The surface this antibody Fv covered was a helical face of a Suppressor of forked domain-containing protein from Obtectomera. It mixed charged side chains with a patch of nonpolar ones.

Target: MENRNGGRERAEALFEQVLAVYPARVDVCSTYVDMLVKNGDKEHVRQVMERMTSQTLPARKMKILYKKWIEVEERMGDHDQAEVIRQRAAQYMEKAKF

Starting design: VH: QVQLVQSGAEVKKPGSSVKVSCKASGGSILFQRLSWVRQAPGQGLEWMGWIEPIHGKTNYAQKFQGRVIITADESSNTAYMELNSLKSEDTAVYYCAKKAVERIRSSSRRTPIELDIWGQGTMVTVSS VL: DIVLTQTPLSLPVSLGDQASISCRSSQSLQYSNGYYPLHWYLQKPGQSPKLLIYKASIRLSGVPDRFSGSGSGTDFTLKISRVEAEDLGVYFCSQWYYYTPITFGAGTKLELK

Folding the sequences together gives this model.
């Protein structure tokens, strides 16, 4: 891992670049969000997850994204927000007609 | 908004088991956190546990640990509560319940989210 | 587990009276975001509990403004400014602190004298 500030910025830039080219790589998104959670960057986590779930993606990938989002909101200690995301995901999956 | 409909009343003998169902509509059960709560006649409410199917997690109240099994089936959108080794003290109305959200907002703004959605209840009577 | 102690257990009233119900928690209920996960329910005979007040003081949409909740830390109160017949039943407080089991108070029966 590079120095705290420079390595963090470079890693973020790399994740953003990969997701810009491969927006359906939910595995990359998951790793990126895990890094942001460890760095305590709650607002950035939410921005990334909002952006990813606002895309038109296959329902299977959307399920993975919502599962991850609920996990990280709980890890960040925001149980109210986790419940909001649970409800959003439940409604999304019903409308996606599984 | 999610609605919860439970299976019908049951009469059981001591030592047997009961499995109560809770069918959800208005949202996929996979992403919901569902609780089971019971109420003996003339008594207060007692939380039994919850399930969060998407994460494969359950959490049981200590009193019921080892006797209760809470499961969910995504295909039927139904949760189940099974209580084993029944005793007369287990005679109660059993409810499934969940939190609800009045509105869903982006992550930049949090909204009060506490609504409560309950099934209609299932009377389980344990008698010899 | 967090114990919720309600007083009184029985509250006889006349219609039009003010009613006050106390719920005391065995430990502080404050979330890091300043909210209290302490909630008030009314249960009428043969019905599921119905939420009235959540997060100690927020009235659920559609609940009459004669209901109010207050309190902080360990001490919480539900007040009804003028009791109506539809308000009769059993009132429960509940806490849904996410790291602990959900628990309920024993209930307060609001009934006519």

Residues are numbered sequentially along each chain, not by an antibody scheme. Every structure and outcome here reflects a computer's prediction of the interface, not an experiment.

At the start, heavy-chain CDR-H1 lay against target Y66, I70, A89, A90 and M93, and CDR-H2 met K67, E71 and R86. CDR-H3 and the light chain covered the target's stretch from H79 to Q87.

## Trial 1

Heavy-chain F31→A + I104→L was predicted to impair binding severely. F31 had rested against target K63, Y66, I70, A89 and M93, while I104 only grazed Q91. The variant could not be placed reliably, perhaps because alanine left the nonpolar patch unfilled.

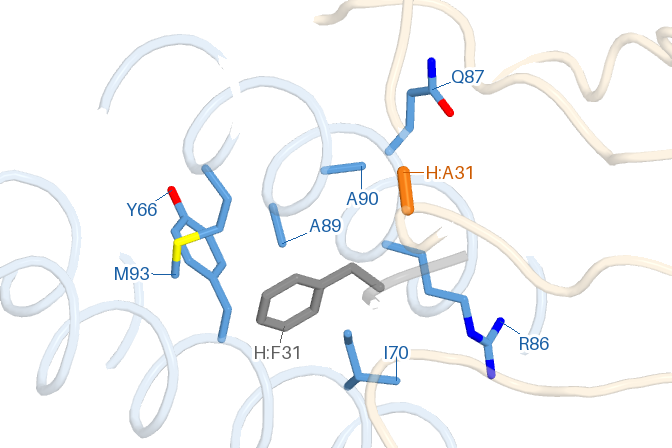
Heavy-chain F31→A laid onto the earlier pose (old side chain gray, new orange), with target Y66, I70, A89 and M93 in blue. Each close-up shows one of several predicted models, with close polar atoms joined by dashes; the text goes by what most predictions agree on, which may be fewer bonds.

## Trial 2

Heavy-chain R33→W + S106→R outperformed the start in silico and became the working design. R33 had formed a salt bridge with target E74 but crowded the positive R86. Tryptophan lay against R86 and hydrogen-bonded to E83, plausibly relieving that repulsion. R106 only brushed target E50 and R88.

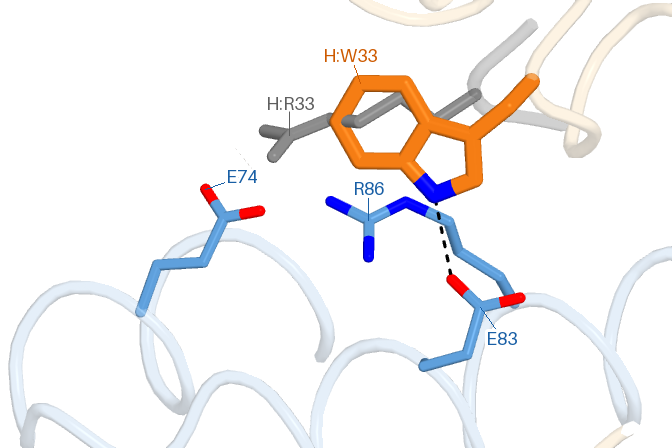
Heavy-chain R33→W with target E74, E83 and R86.

## Trial 3

With heavy-chain F31→L + I54→T, predicted affinity decreased sharply. F31 had covered the target's nonpolar patch and I54 had leaned on target K67. No dependable pose emerged, and either smaller side chain may have provided too little packing.

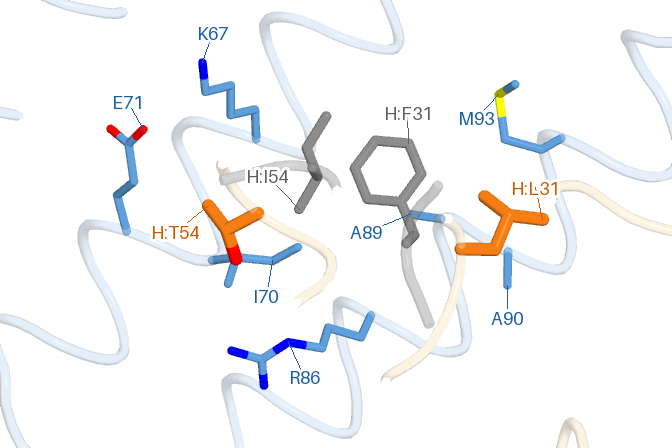
Heavy-chain F31→L + I54→T laid onto the earlier pose, near target K67, I70 and M93.

## Trial 4

Heavy-chain F31→Y + R103→W underperformed in silico. Tyrosine kept much of the patch but exchanged target K63 and Y66 for R86, so its hydroxyl may have displaced the ring. W103 removed a like-charge approach to target K95 yet found no lasting partner, and heavy-chain W33 lost its bond to target E83.

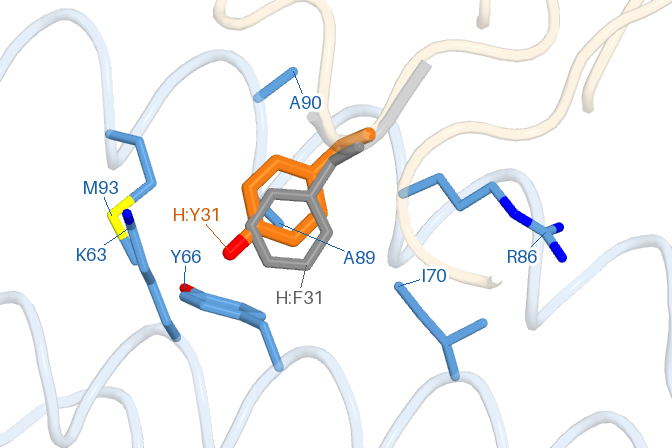
Heavy-chain F31→Y with target K63, Y66, I70 and R86.

## Trial 5

Heavy-chain F31→Y + E52→L was predicted to destabilize the complex. Tyrosine again left target K63 and Y66. Leucine still touched target R86 but could not replace the glutamate's salt bridge, and heavy-chain L30 and I54 came off target K63 and K67.

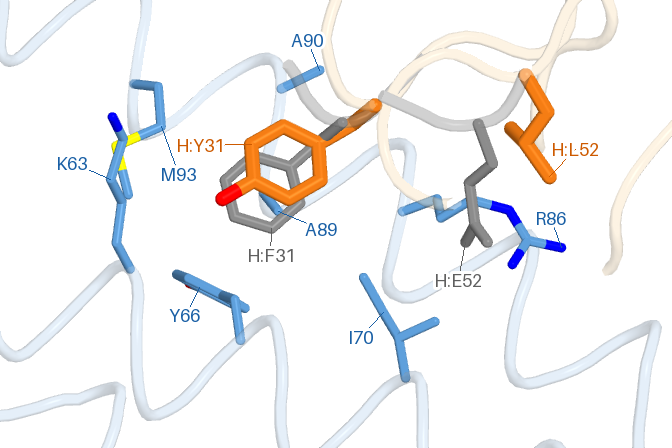
Heavy-chain F31→Y + E52→L with target Y66, I70 and R86.

## Trial 6

Heavy-chain R106→Q left predicted affinity essentially unchanged, and R106 was retained. Its faint contacts with target E50 and R88 vanished at no evident cost, suggesting that W33 had supplied the gain in trial 2.

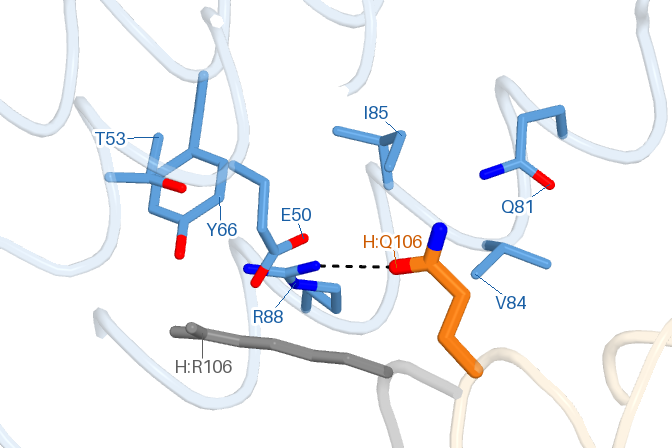
Heavy-chain R106→Q with target E50, V84 and R88.

## Trial 7

Predicted affinity decreased with heavy-chain E102→Y + light-chain Y98→D. The backbone hydrogen bond from position 102 to target Q87 disappeared. Y98 had lain against target H79 and E83, whereas aspartate hardly reached H79. A short, negative side chain probably suited this acidic neighborhood poorly.

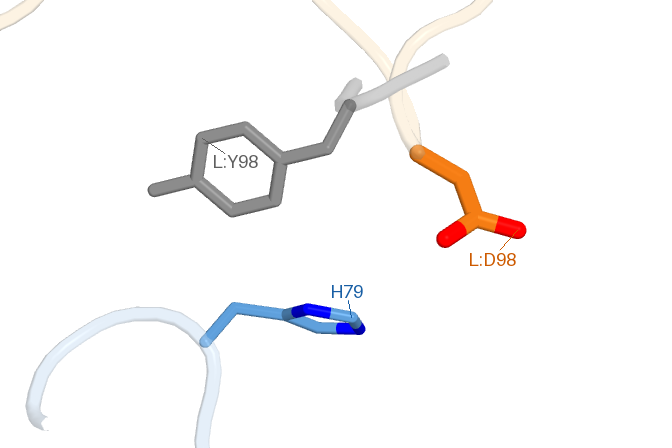
Light-chain Y98→D beside target H79, with the old binder laid onto the new pose.

## Trial 8

Heavy-chain P112→L + light-chain Y98→K underperformed by a wide margin in silico. Proline had fitted against target E83 and Q87, which leucine only skimmed. Lysine lost the tyrosine's hold on target H79 and E83, so positive charge evidently did not guarantee a contact there.

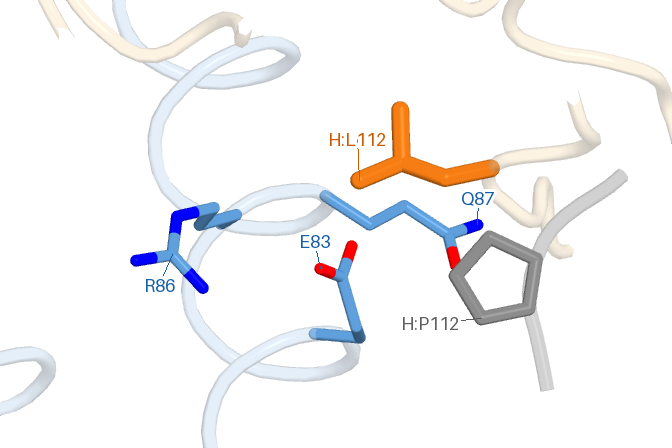
Heavy-chain P112→L with target E83, R86 and Q87.

## Trial 9

Heavy-chain R110→E was predicted to improve binding and was carried forward. Both side chains merely grazed target V84. Elsewhere some packing was lost, as was a like-charge approach between heavy-chain E52 and target E74. These contacts offered no clear explanation for the gain.

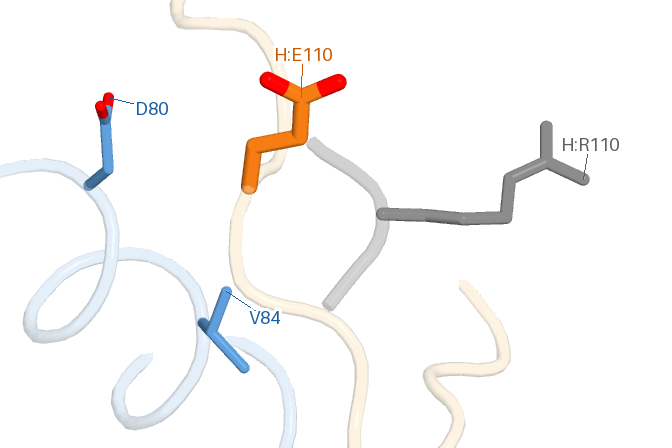
Heavy-chain R110→E near target D80 and V84, with the old binder laid onto the new pose.

## Trial 10

Heavy-chain S28→D + F31→T was predicted to destabilize the complex greatly. Both original residues had touched target M93, and the variant had no trustworthy pose. A charge and a small polar group were probably poor partners for that nonpolar surface.

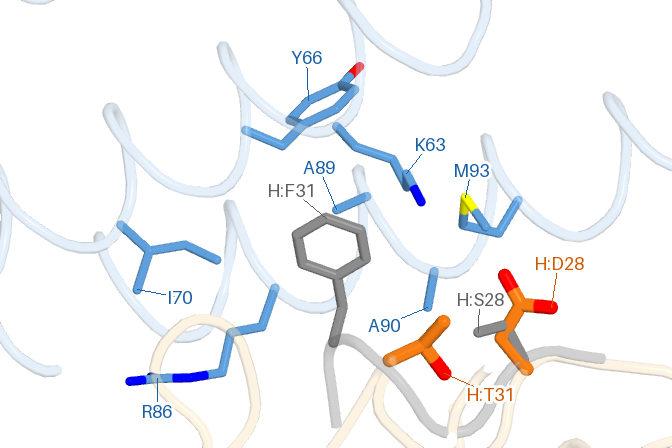
Heavy-chain S28→D + F31→T laid onto the earlier pose, near target I70, A90 and M93.

## Trial 11

Heavy-chain A100→L + light-chain Y97→D underperformed the working design in silico. Leucine pressed more fully on target Q87, but heavy-chain I104 left that residue, and heavy-chain R106 lost a salt bridge it had by then formed with target E50. Aspartate gave up the tyrosine's slight touch on target H79. Either change could have been responsible.

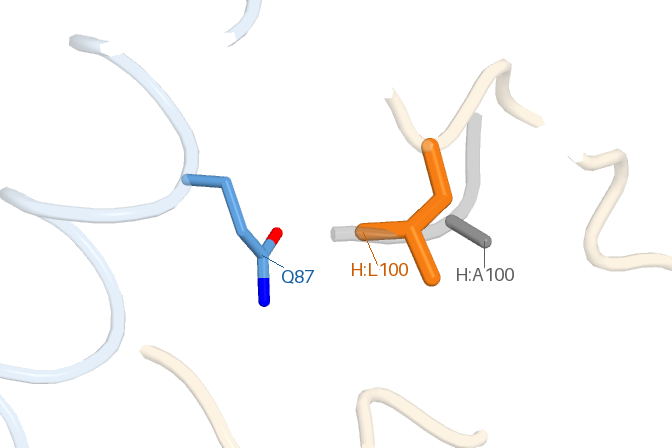
Heavy-chain A100→L beside target Q87, with the old binder laid onto the new pose.

## Trial 12

For heavy-chain F31→Y + E52→G, predicted affinity decreased steeply. Glycine lost the salt bridge to target R86 and, unlike leucine earlier, offered no packing in its place. Tyrosine again left target K63 and Y66. The binder shifted, and new hydrogen bonds from its backbone to target A90 and E94 apparently did not compensate.

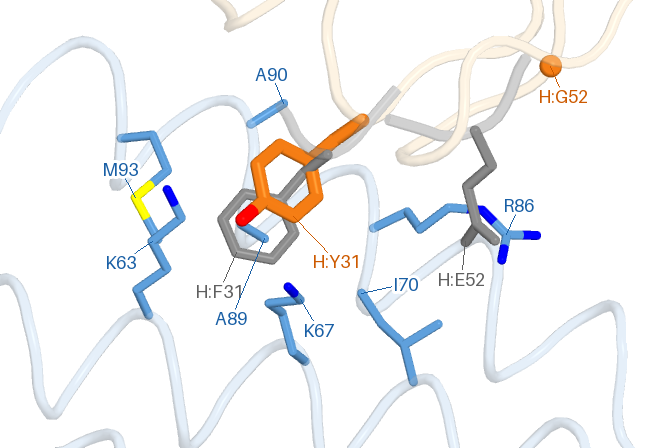
Heavy-chain F31→Y + E52→G with target K63, I70 and R86.

## Trial 13

Heavy-chain F31→Y + light-chain Y98→N was predicted to impair binding greatly. The binder moved, and Y31 lost target I70 as well as K63 and Y66. Asparagine kept neither of Y98's target partners, H79 and E83, so two separate parts of the interface appeared to loosen together.

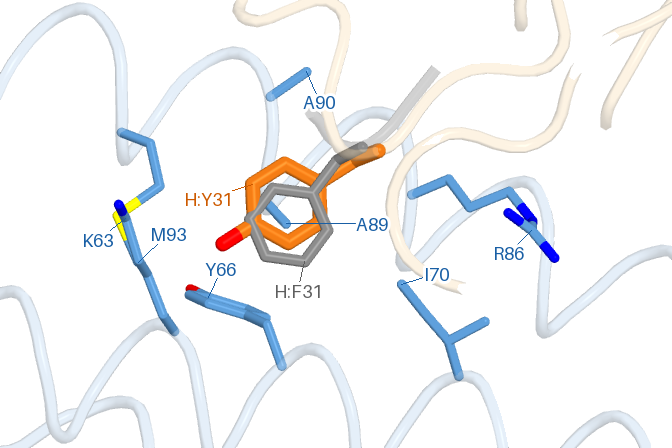
Heavy-chain F31→Y with target K63, Y66, I70 and R86.

## Trial 14

Heavy-chain Q32→L + light-chain Y98→H was predicted to stabilize the complex and became the working design. Leucine gave up a hydrogen bond to target Q87 but stayed against A90, a suitably nonpolar partner. Histidine, a ring with polar nitrogens, both nestled against and hydrogen-bonded to target E74 and H79. The pose shifted, adding a backbone hydrogen bond between heavy-chain S28 and target A90. Neither change was tested alone.

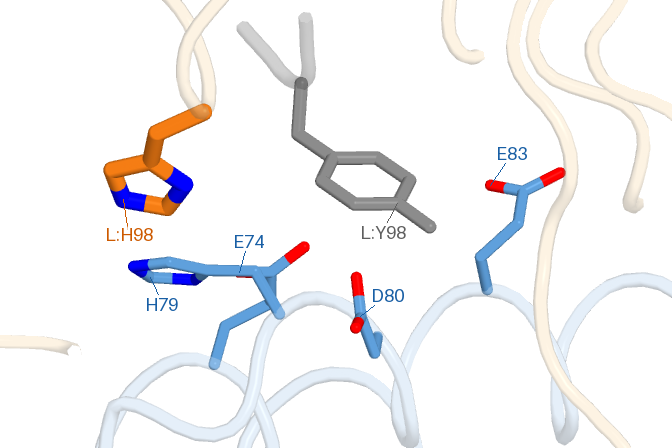
Light-chain Y98→H with target E74, H79, D80 and E83.

## Trial 15

Heavy-chain W33→R + K99→I underperformed in silico. Arginine formed a salt bridge with target E83 but again brought positive charge near R86. K99 had lain against target E83, whereas isoleucine only brushed Q87. Light-chain H98 also lost its hydrogen bond to target H79.

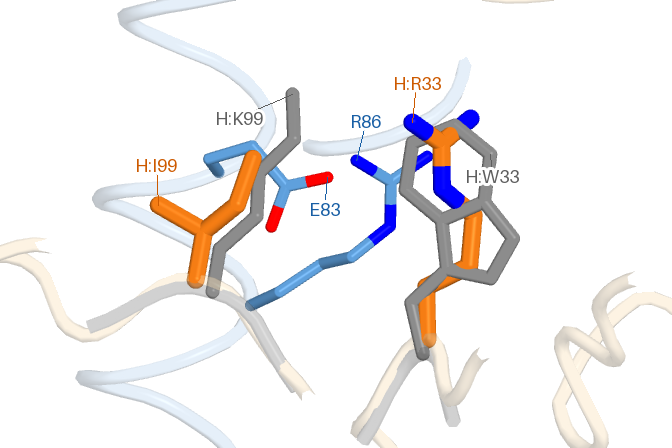
Heavy-chain W33→R + K99→I with target E83 and R86.

## Trial 16

Heavy-chain H55→F + K99→I was predicted to impair binding severely. H55 had hydrogen-bonded to target E71 and the backbone of K67, which phenylalanine cannot do. The new ring lay against target E71 and E74 in a shifted pose, and I99 had no stable partner.

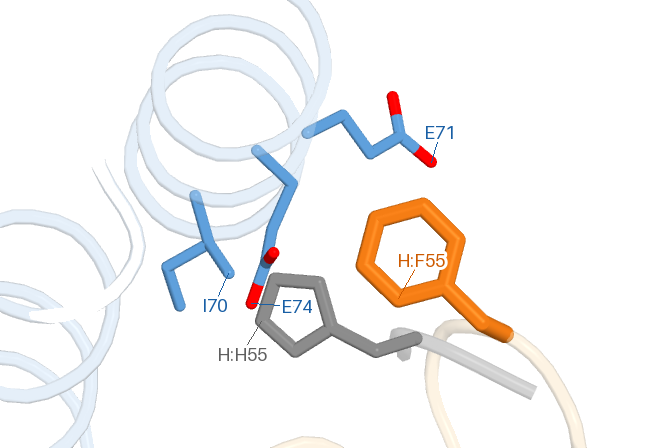
Heavy-chain H55→F near target I70, E71 and E74, with the old binder laid onto the new pose.

## Trial 17

With heavy-chain K99→I alone, predicted affinity decreased sharply. Lysine's contact with target E83 gave way to a complex that could not be modelled reliably. Its length and positive charge probably suited that acidic spot. This change could account for the previous two losses, and R33's bridge to target E83 may have softened the one in trial 15.

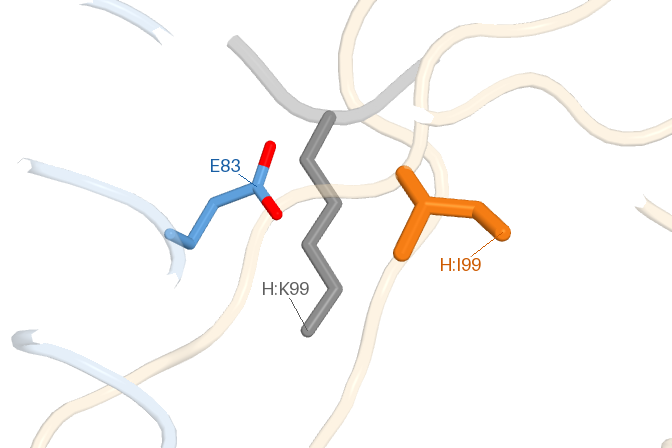
Heavy-chain K99→I laid onto the earlier pose, beside target E83.

## The resulting design

The best design came from trial 14 and carried heavy-chain Q32→L + R33→W + S106→R + R110→E with light-chain Y98→H. It far outperformed the start in silico, and its interface was predicted with confidence.

Final design: VH: QVQLVQSGAEVKKPGSSVKVSCKASGGSILFLWLSWVRQAPGQGLEWMGWIEPIHGKTNYAQKFQGRVIITADESSNTAYMELNSLKSEDTAVYYCAKKAVERIRRSSRETPIELDIWGQGTMVTVSS VL: DIVLTQTPLSLPVSLGDQASISCRSSQSLQYSNGYYPLHWYLQKPGQSPKLLIYKASIRLSGVPDRFSGSGSGTDFTLKISRVEAEDLGVYFCSQWYHYTPITFGAGTKLELK

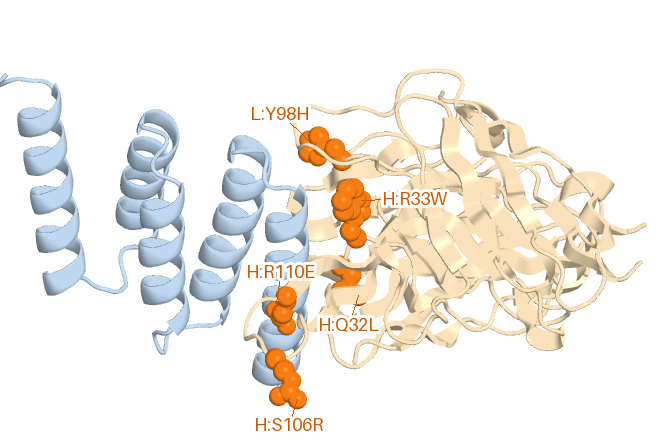
The final complex, target pale blue and binder pale orange, with side chains that differ from the start as orange spheres.

## What the target wants

The predictions favored phenylalanine at heavy-chain 31, covering target Y66, I70, A89 and M93. Every variant that replaced it fared worse, even with tyrosine, although each carried a second change. Around target R86, they favored an acid at heavy-chain 52 and tryptophan at 33.

The target's acidic side was best served by lysine at heavy-chain 99, against E83, and histidine at light-chain 98, reaching E74 and H79. Heavy-chain H55, P112 and L32 also belonged to the preferred interface, though their individual contributions were not isolated. Glutamate was favored over arginine at heavy-chain 110 for unclear reasons, while 106 tolerated glutamine.

The predictions argued against shrinking the ring on the nonpolar patch, replacing the lysine beside target E83 with a branched hydrophobe, removing the salt bridge to target R86, or putting aspartate, asparagine or lysine at light-chain 98.